# Side-chain swaps in a minibinder for MazF

The target is the mRNA interferase MazF from Pseudobutyrivibrio.

Target sequence: MKEFYQGDIIKINGFGNVFLIVSKNAFIKERKMFHVSPIVNTDLINPMNIPINGVEGTEGTVICEEIKLIDPVARVCNKVDRINYWSIINISDAIQGMFEYD

Starting minibinder sequence: MKKFLRKGGSFFLNLYVYRALKQAERFAEKFPEYLKNGLFKSEEEEKAFKEALEKIKELATKIEESEDVKEAKRLSIELISIANEQAKKFGFQ

A model of the two together, with the target as the first chain:
Amino acid sequence: MKEFYQGDIIKINGFGNVFLIVSKNAFIKERKMFHVSPIVNTDLINPMNIPINGVEGTEGTVICEEIKLIDPVARVCNKVDRINYWSIINISDAIQGMFEYD
Amino acid sequence: MKKFLRKGGSFFLNLYVYRALKQAERFAEKFPEYLKNGLFKSEEEEKAFKEALEKIKELATKIEESEDVKEAKRLSIELISIANEQAKKFGFQ
């Protein structure tokens, strides 16, 4: 059985780009699903588009405002890389800030 | 007192500030954690961490005191960049 964790970079069958798993591990363990944001090549500069590097050499920009719930039973998902802890923090901060109370 | 950071700034400005100030708080929490748990590998590493923390705190103060939208954005981006480089250097994982 494949195990998926926050910070994994995955390929999802049917998509041309890779994705970052952004939801926390406790959620993934409980619900057996996870949230992803796409990793794309872009020159856009804003606080929700965050450049990252994967441990295995992935380069790209995480589009934090695009969040999709994925069921890995319904979609074929494969790990291809992962990002470091501090990069996840930057992405989590952006997502949290987007959902702060007014 | 920090009105433009809460009401007068754009969403993008406020998100940069939010991210910057959270990084500053997080970095400041790491220093005593590292001291308490003996995680610095040398006195030189501890000194470098403390110097980075002081720079980050200075930037955070300037961000909170700034009344200039462009200045607050610039300082926030700078703080985030410094925090990321220092976190990578110190291996916060």

All structures and binding changes described here were predicted by a computational model, and none was measured.

1. The first mutant carried R19->E, in the binder's second helix. The arginine had hydrogen-bonded to the target's N90 and P47 backbone while lying against I50, D93 and A94. Predicted affinity fell sharply, and the parent sequence was kept. The model could not place the mutant reliably. Glutamate cannot donate those hydrogen bonds, and its negative charge was probably unwelcome beside D93.

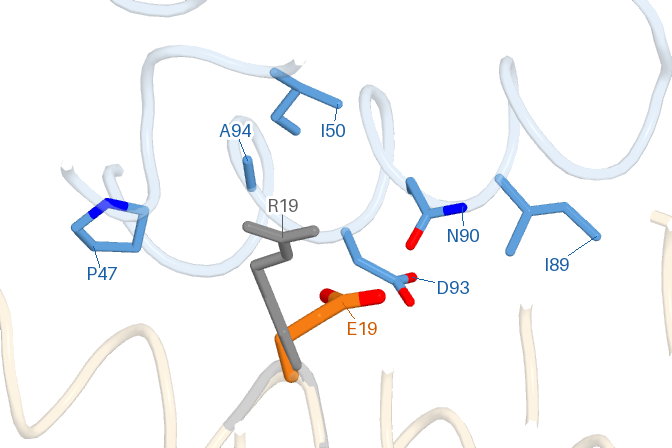
R19->E overlaid on the parent's pose, with the old side chain gray, the new one orange, and target residues including P47, N90 and D93 blue. Throughout, dashed lines are the polar contacts of just the one model drawn; the text goes by what most predictions agree on, which may be fewer bonds.

2. The swap R26->Y, farther along that helix, replaced an arginine that rested on the target's W86 and I89 and formed a salt bridge with D93. The mutant was inferior by the score and was dropped. Tyrosine retained only the W86 contact, and the binder's R19 lost its hydrogen bond to the target's N90. A neutral ring apparently could not make up for the missing charge pair.

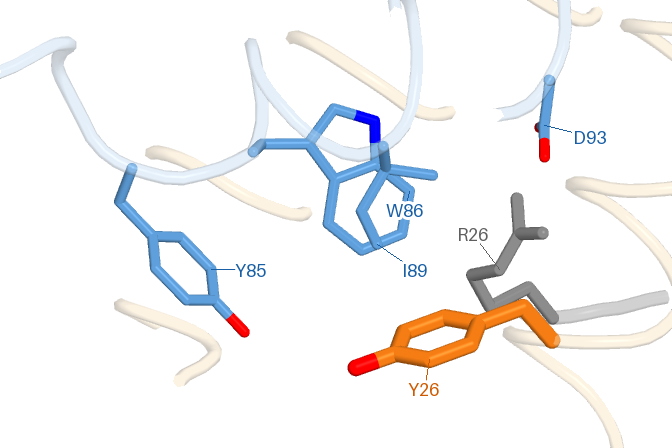
R26->Y with the target's Y85, W86, I89 and D93.

3. Q93->L altered the binder's last residue, a loop glutamine that touched the target's N84 and Y85. Predicted affinity held about level, so the parent sequence stayed. Leucine only grazed the target's Y85 and I89, while the binder's K22 lost its salt bridge and Q23 its hydrogen bond. The terminal contacts seemed to contribute little.

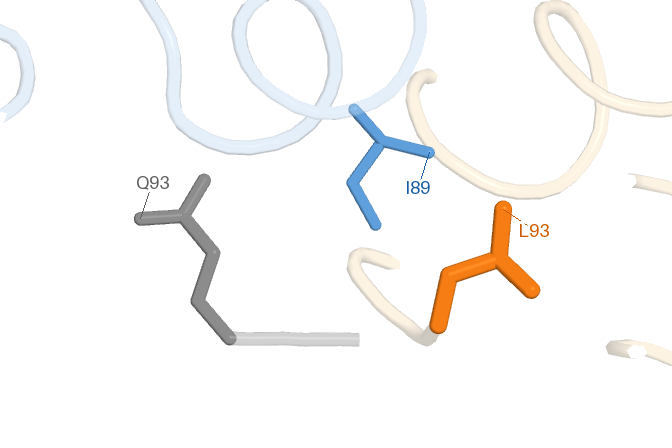
Q93->L near the target's I89, with the parent overlaid on the mutant's pose.

4. In the second helix, Y18->A removed a ring that covered the target's Q96, G97 and E100 and hydrogen-bonded to E100. This mutant was expected to be a weaker binder and was set aside. Alanine made no lasting contact, and the binder's K22 lost its polar links to the target's D93 and Q96. A methyl group was probably too short to cover this surface.

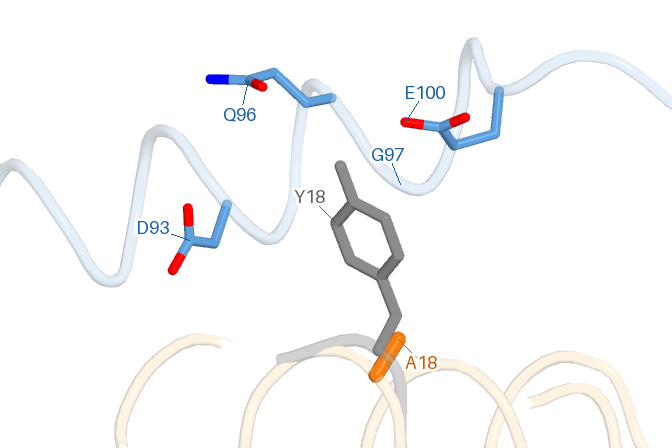
Y18->A with the target's D93, Q96, G97 and E100.

5. Q23->K put a positive charge in place of a second-helix glutamine that touched the target's W86 and hydrogen-bonded to N90. The swap was expected to reduce affinity and was not kept. Lysine preserved both interactions, and the binder's F27 and K30 reached the target, but its R19 lost the bond to N90 and K22 lost its salt bridge. Another charge among R19, K22 and R26 may have unsettled these basic neighbors.

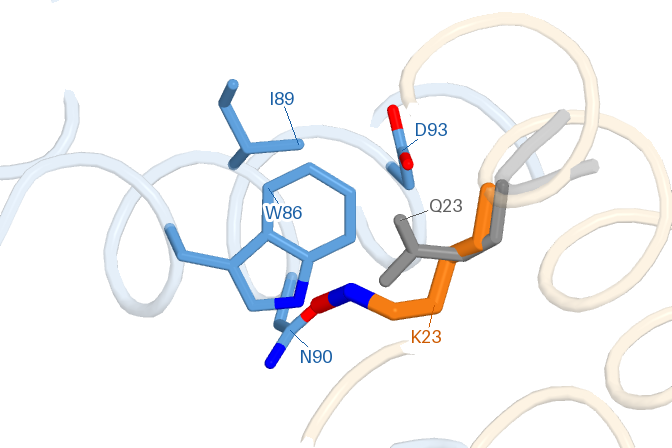
Q23->K with the target's W86, I89, N90 and D93.

6. Y18->E returned to the binder tyrosine that lay over the target's Q96, G97 and E100. Predicted affinity dropped steeply, leaving the parent sequence in place. The glutamate sat close to the target's E100, and despite some gains elsewhere, the binder's F11 came away from M48 and M98. Repulsion between like charges, added to the loss of the ring, would explain why this cost more than alanine.

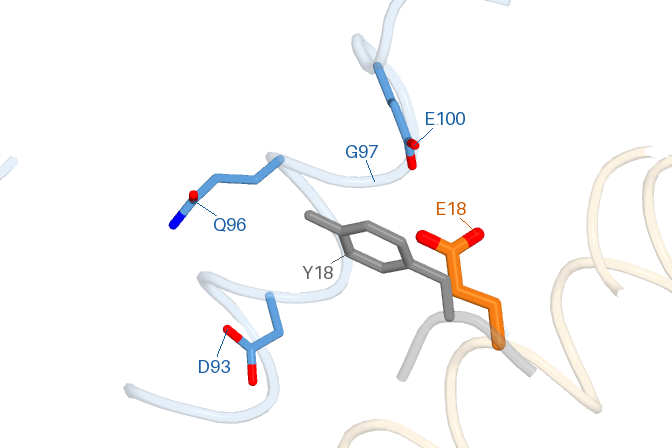
Y18->E with the target's D93, Q96, G97 and E100.

7. F12->M exchanged a phenylalanine early in the second helix, which leaned on the target loop formed by N46, P47 and M48. The score scarcely distinguished the mutant from the parent sequence, which was retained. Methionine touched the same loop residues, although the binder's K22 lost its salt bridge. Hydrophobic bulk appeared sufficient here, even without a ring.

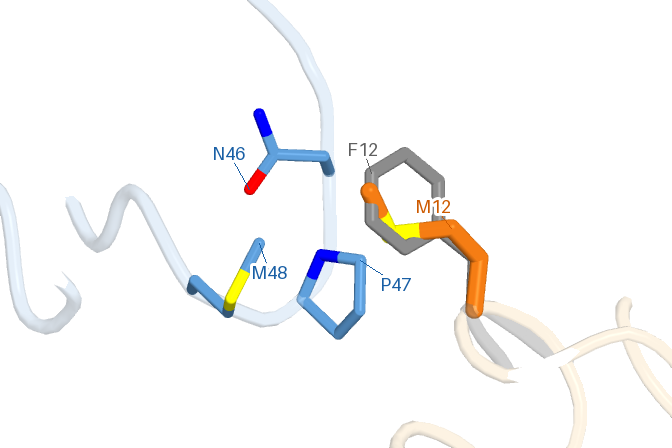
F12->M beside the target's N46, P47 and M48.

8. V69->E changed a valine in the binder's fourth helix that had no persistent contact with the target. Predicted affinity was essentially unchanged, and the swap was not adopted. Glutamate also stayed clear of the target, presumably too far away for its charge to matter.

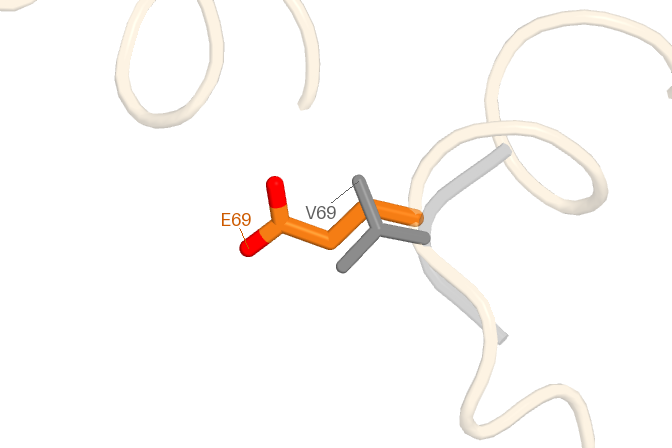
V69->E, with no target residue near enough to be drawn.

9. R19->F placed an aromatic ring where the binder's arginine bonded to the target's N90 and P47 backbone and touched I50, D93 and A94. The mutant was far inferior by the score and was discarded. No dependable binding arrangement emerged. Together with the glutamate result, this suggested that the site needed arginine's reach and hydrogen-bond donors, which hydrophobic bulk could not replace.

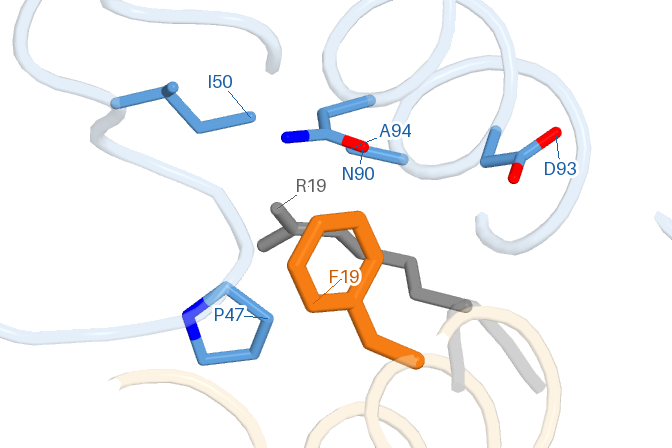
R19->F with the target's P47, I50, N90, D93 and A94.

10. K22->H replaced a second-helix lysine that formed a salt bridge with the target's D93 and a hydrogen bond with Q96. The mutant was expected to bind about as well as the parent sequence, which stayed. Histidine merely brushed D93, while the binder's F27 and K30 gained contact with the target's W86 and Y85. Either lysine's polar links were worth little, or the new contacts offset their loss.

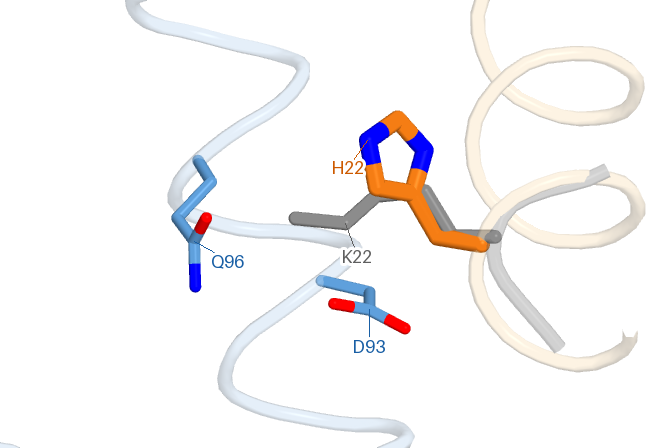
K22->H with the target's D93 and Q96.

11. Y16->W enlarged a second-helix ring that rested against the target's N46 and P47. Predicted affinity rose, and this mutant became the parent sequence. Tryptophan met the same residues, and its broader face may have covered them better. Elsewhere, the binder's R19 settled against the target's P47, Q23 bonded to D93 and K30 reached Y85, while K22 gave up its polar links. The gain could therefore also have reflected small adjustments along the helix.

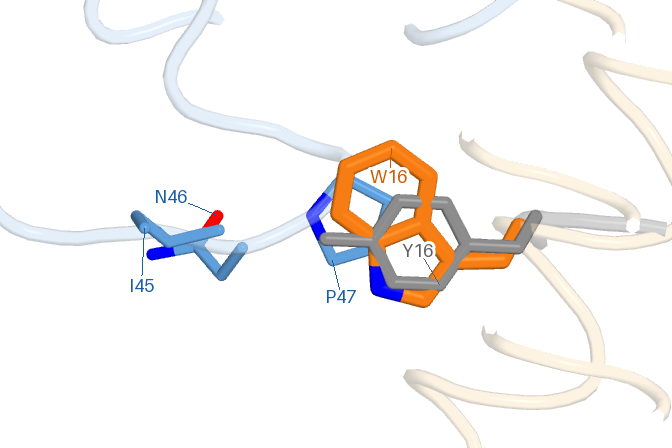
Y16->W beside the target's I45, N46 and P47.

12. On the parent sequence now carrying W16, L15->I reshaped a second-helix side chain seated among the target's P47, M48 and G97. There was no appreciable change in predicted affinity, and leucine was kept. Isoleucine reached the same residues, with some reshuffling of other contacts. Moving the branch point without changing the size seemed to fill the site no better.

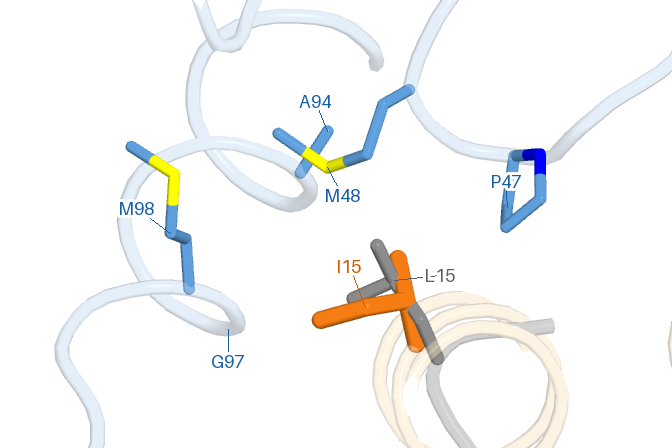
L15->I with the target's P47, M48, A94, G97 and M98.

13. F12->Y added a hydroxyl to the binder ring lying on the target's N46, P47 and M48. The mutant was comparable by the score and was not carried forward. Tyrosine kept those contacts and formed no hydrogen bond of its own, while polar contacts shifted at the binder's K22 and Q23. As with methionine, covering the loop appeared to matter more than the exact side chain.

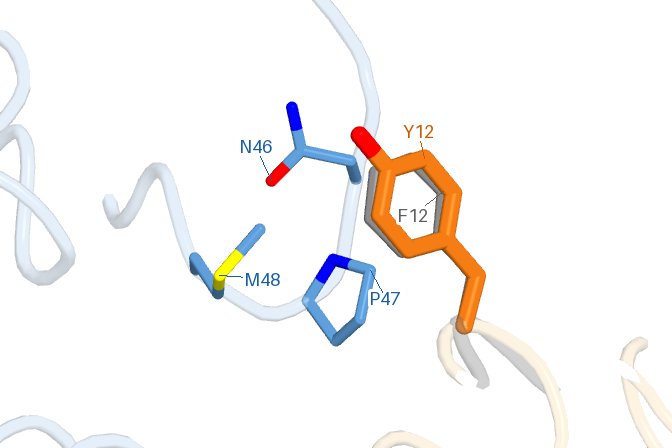
F12->Y beside the target's N46, P47 and M48.

14. N84->F, in the binder's fourth helix, replaced an asparagine that touched the target's W86 and hydrogen-bonded to both W86 and N90. A weaker binder was predicted, so the parent sequence stood. Phenylalanine still touched W86 but could form neither bond, and the binder's R19 and Q23 also lost bonds to N90 and W86, respectively. The small amide had probably helped organize a polar network that the ring disrupted.

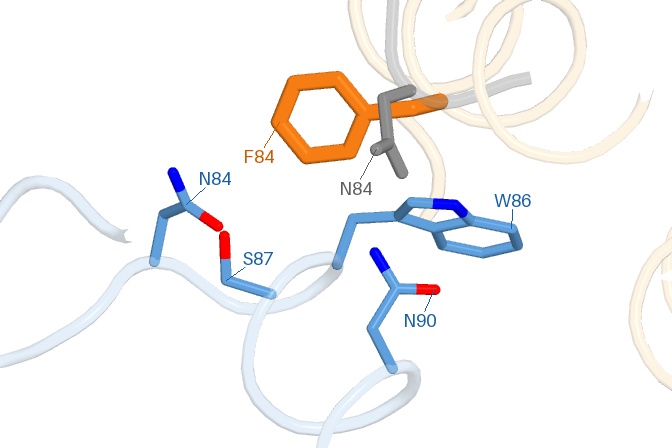
The binder's N84->F with the target's own N84, W86, S87 and N90.

15. R19->F was tried again, this time alongside W16. Here the arginine lay against the target's P47, I50 and A94 and bonded to N90 and the P47 backbone. Once more, predicted affinity fell a long way and the swap was rejected. The model found no convincing placement, suggesting that the nearby tryptophan had not relieved the dependence on arginine.

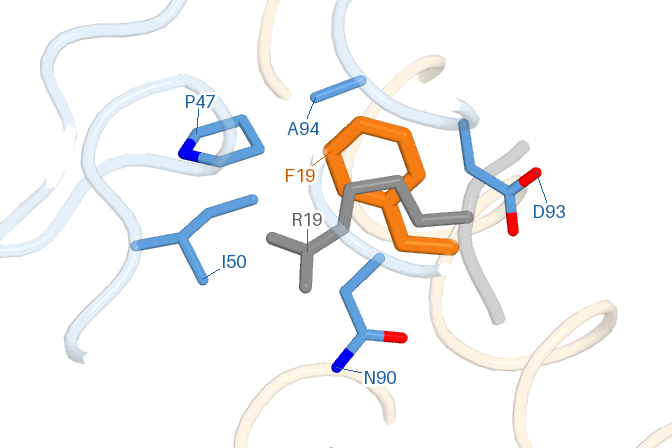
R19->F in the W16 background, with the target's P47, I50, N90, D93 and A94.

16. L15->M substituted an unbranched side chain for the binder leucine touching the target's P47, M48 and G97. The swap was expected to enhance affinity and joined W16 in the parent sequence. Methionine kept those contacts and also reached A94, perhaps because its longer, flexible chain fitted better than leucine or isoleucine. The binder's W16 gained contact with the target's I45, and Y18 bonded to the D93 backbone. Some contacts disappeared, including R19's bond to the target's N90, which thus seemed dispensable.

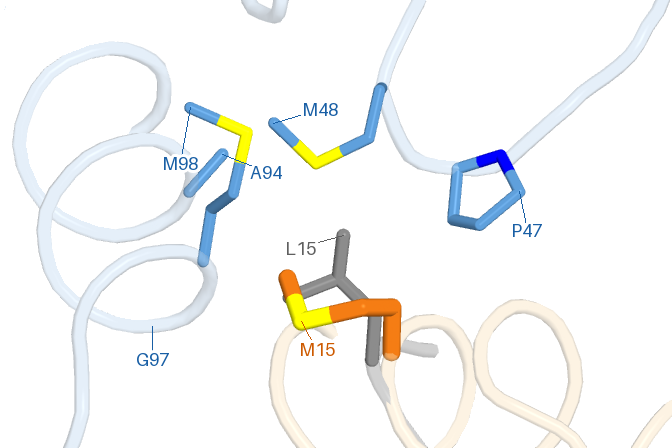
L15->M with the target's P47, M48, A94, G97 and M98.

17. With M15 and W16 in place, R26->H shortened the binder residue that lay across the target's W86 and I89 and paired with D93. The mutant proved inferior by the score, and arginine was retained. Histidine still touched W86 and I89 but offered D93 a hydrogen bond instead of a salt bridge, and the binder's Y18 and K30 lost contacts. Like the tyrosine result, this pointed to a preference for a full positive charge.

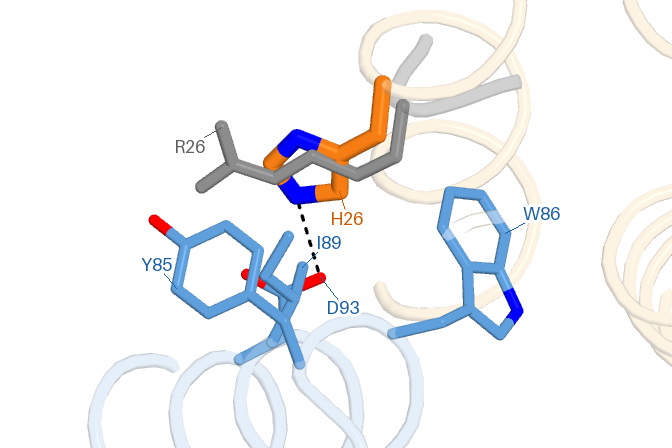
R26->H with the target's Y85, W86, I89 and D93.

18. A83->G removed a methyl group in the binder's fourth helix that only skimmed the target's W86. Predicted affinity stayed much the same, and the parent sequence was kept. Glycine remained at the fringe of W86, although the binder's Y18 lost its bond to the target's D93 backbone. The methyl group seemed to add little to the interface.

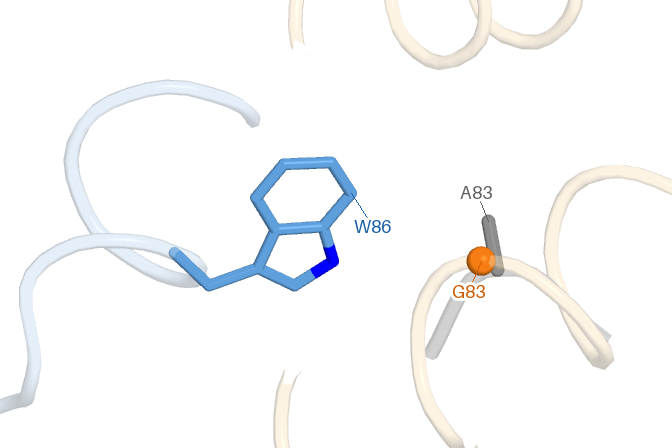
A83->G near the target's W86.

19. M15->A cut back the binder methionine nestled among the target's P47, M48, A94 and G97. Predicted affinity declined, and the swap was not kept. Alanine reached only P47, and the binder's Y18 again lost its backbone bond. Alanine probably left empty a space that leucine and isoleucine had filled adequately and methionine more fully.

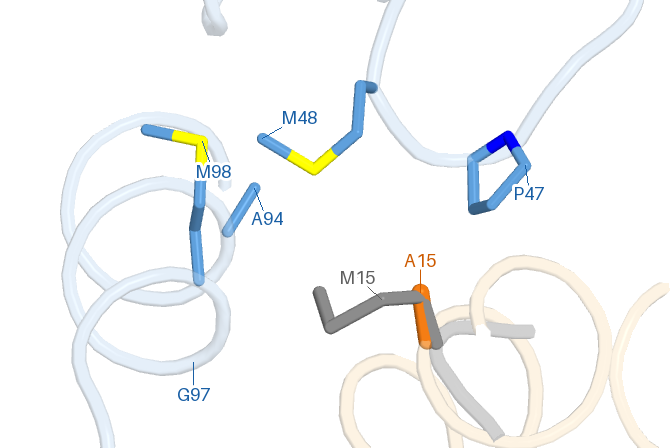
M15->A with the target's P47, M48, A94, G97 and M98.

The best design combined Y16->W and L15->M. It was expected to be a stronger binder than the starting sequence, and its interface was modelled with confidence.

Final minibinder sequence: MKKFLRKGGSFFLNMWVYRALKQAERFAEKFPEYLKNGLFKSEEEEKAFKEALEKIKELATKIEESEDVKEAKRLSIELISIANEQAKKFGFQ

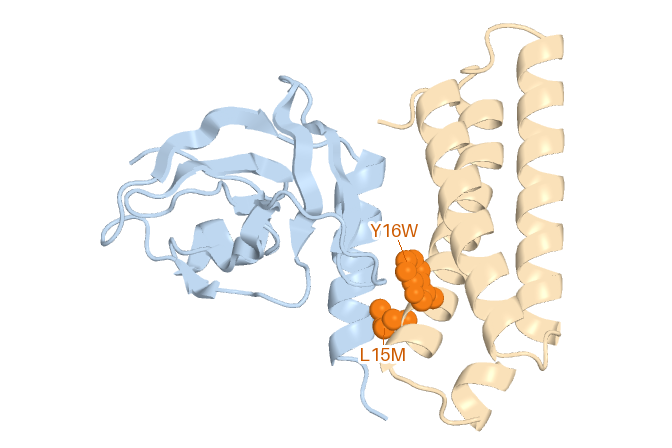
The whole final complex, with the target pale blue, the binder pale orange and the changed side chains M15 and W16 as orange spheres.

For this target, the predictions favor a binder whose second helix carries most of the interface, with hydrophobic residues at one end and polar ones beyond. They favor a long, flexible nonpolar side chain at binder position 15, between the target's P47, M48, A94 and G97, and a broad aromatic ring at 16, over I45, N46 and P47. Position 12 accepted phenylalanine, methionine or tyrosine, while 18 did best with tyrosine near the target's G97.

Among the binder's polar residues, the predictions favor arginine at 19, bonded to the target's P47 backbone, and arginine at 26, paired with D93. Neutral amides at binder positions 23 and 84 suited the surface around the target's W86 and N90. The swaps tried at 22, 69, 83 and 93 made little difference. The changes to avoid, by these predictions, are replacing either arginine, placing an acid at 18 or 19 near the target's E100 and D93, shrinking 15 or 18 to alanine, adding a positive charge at 23, and putting a nonpolar ring at 84.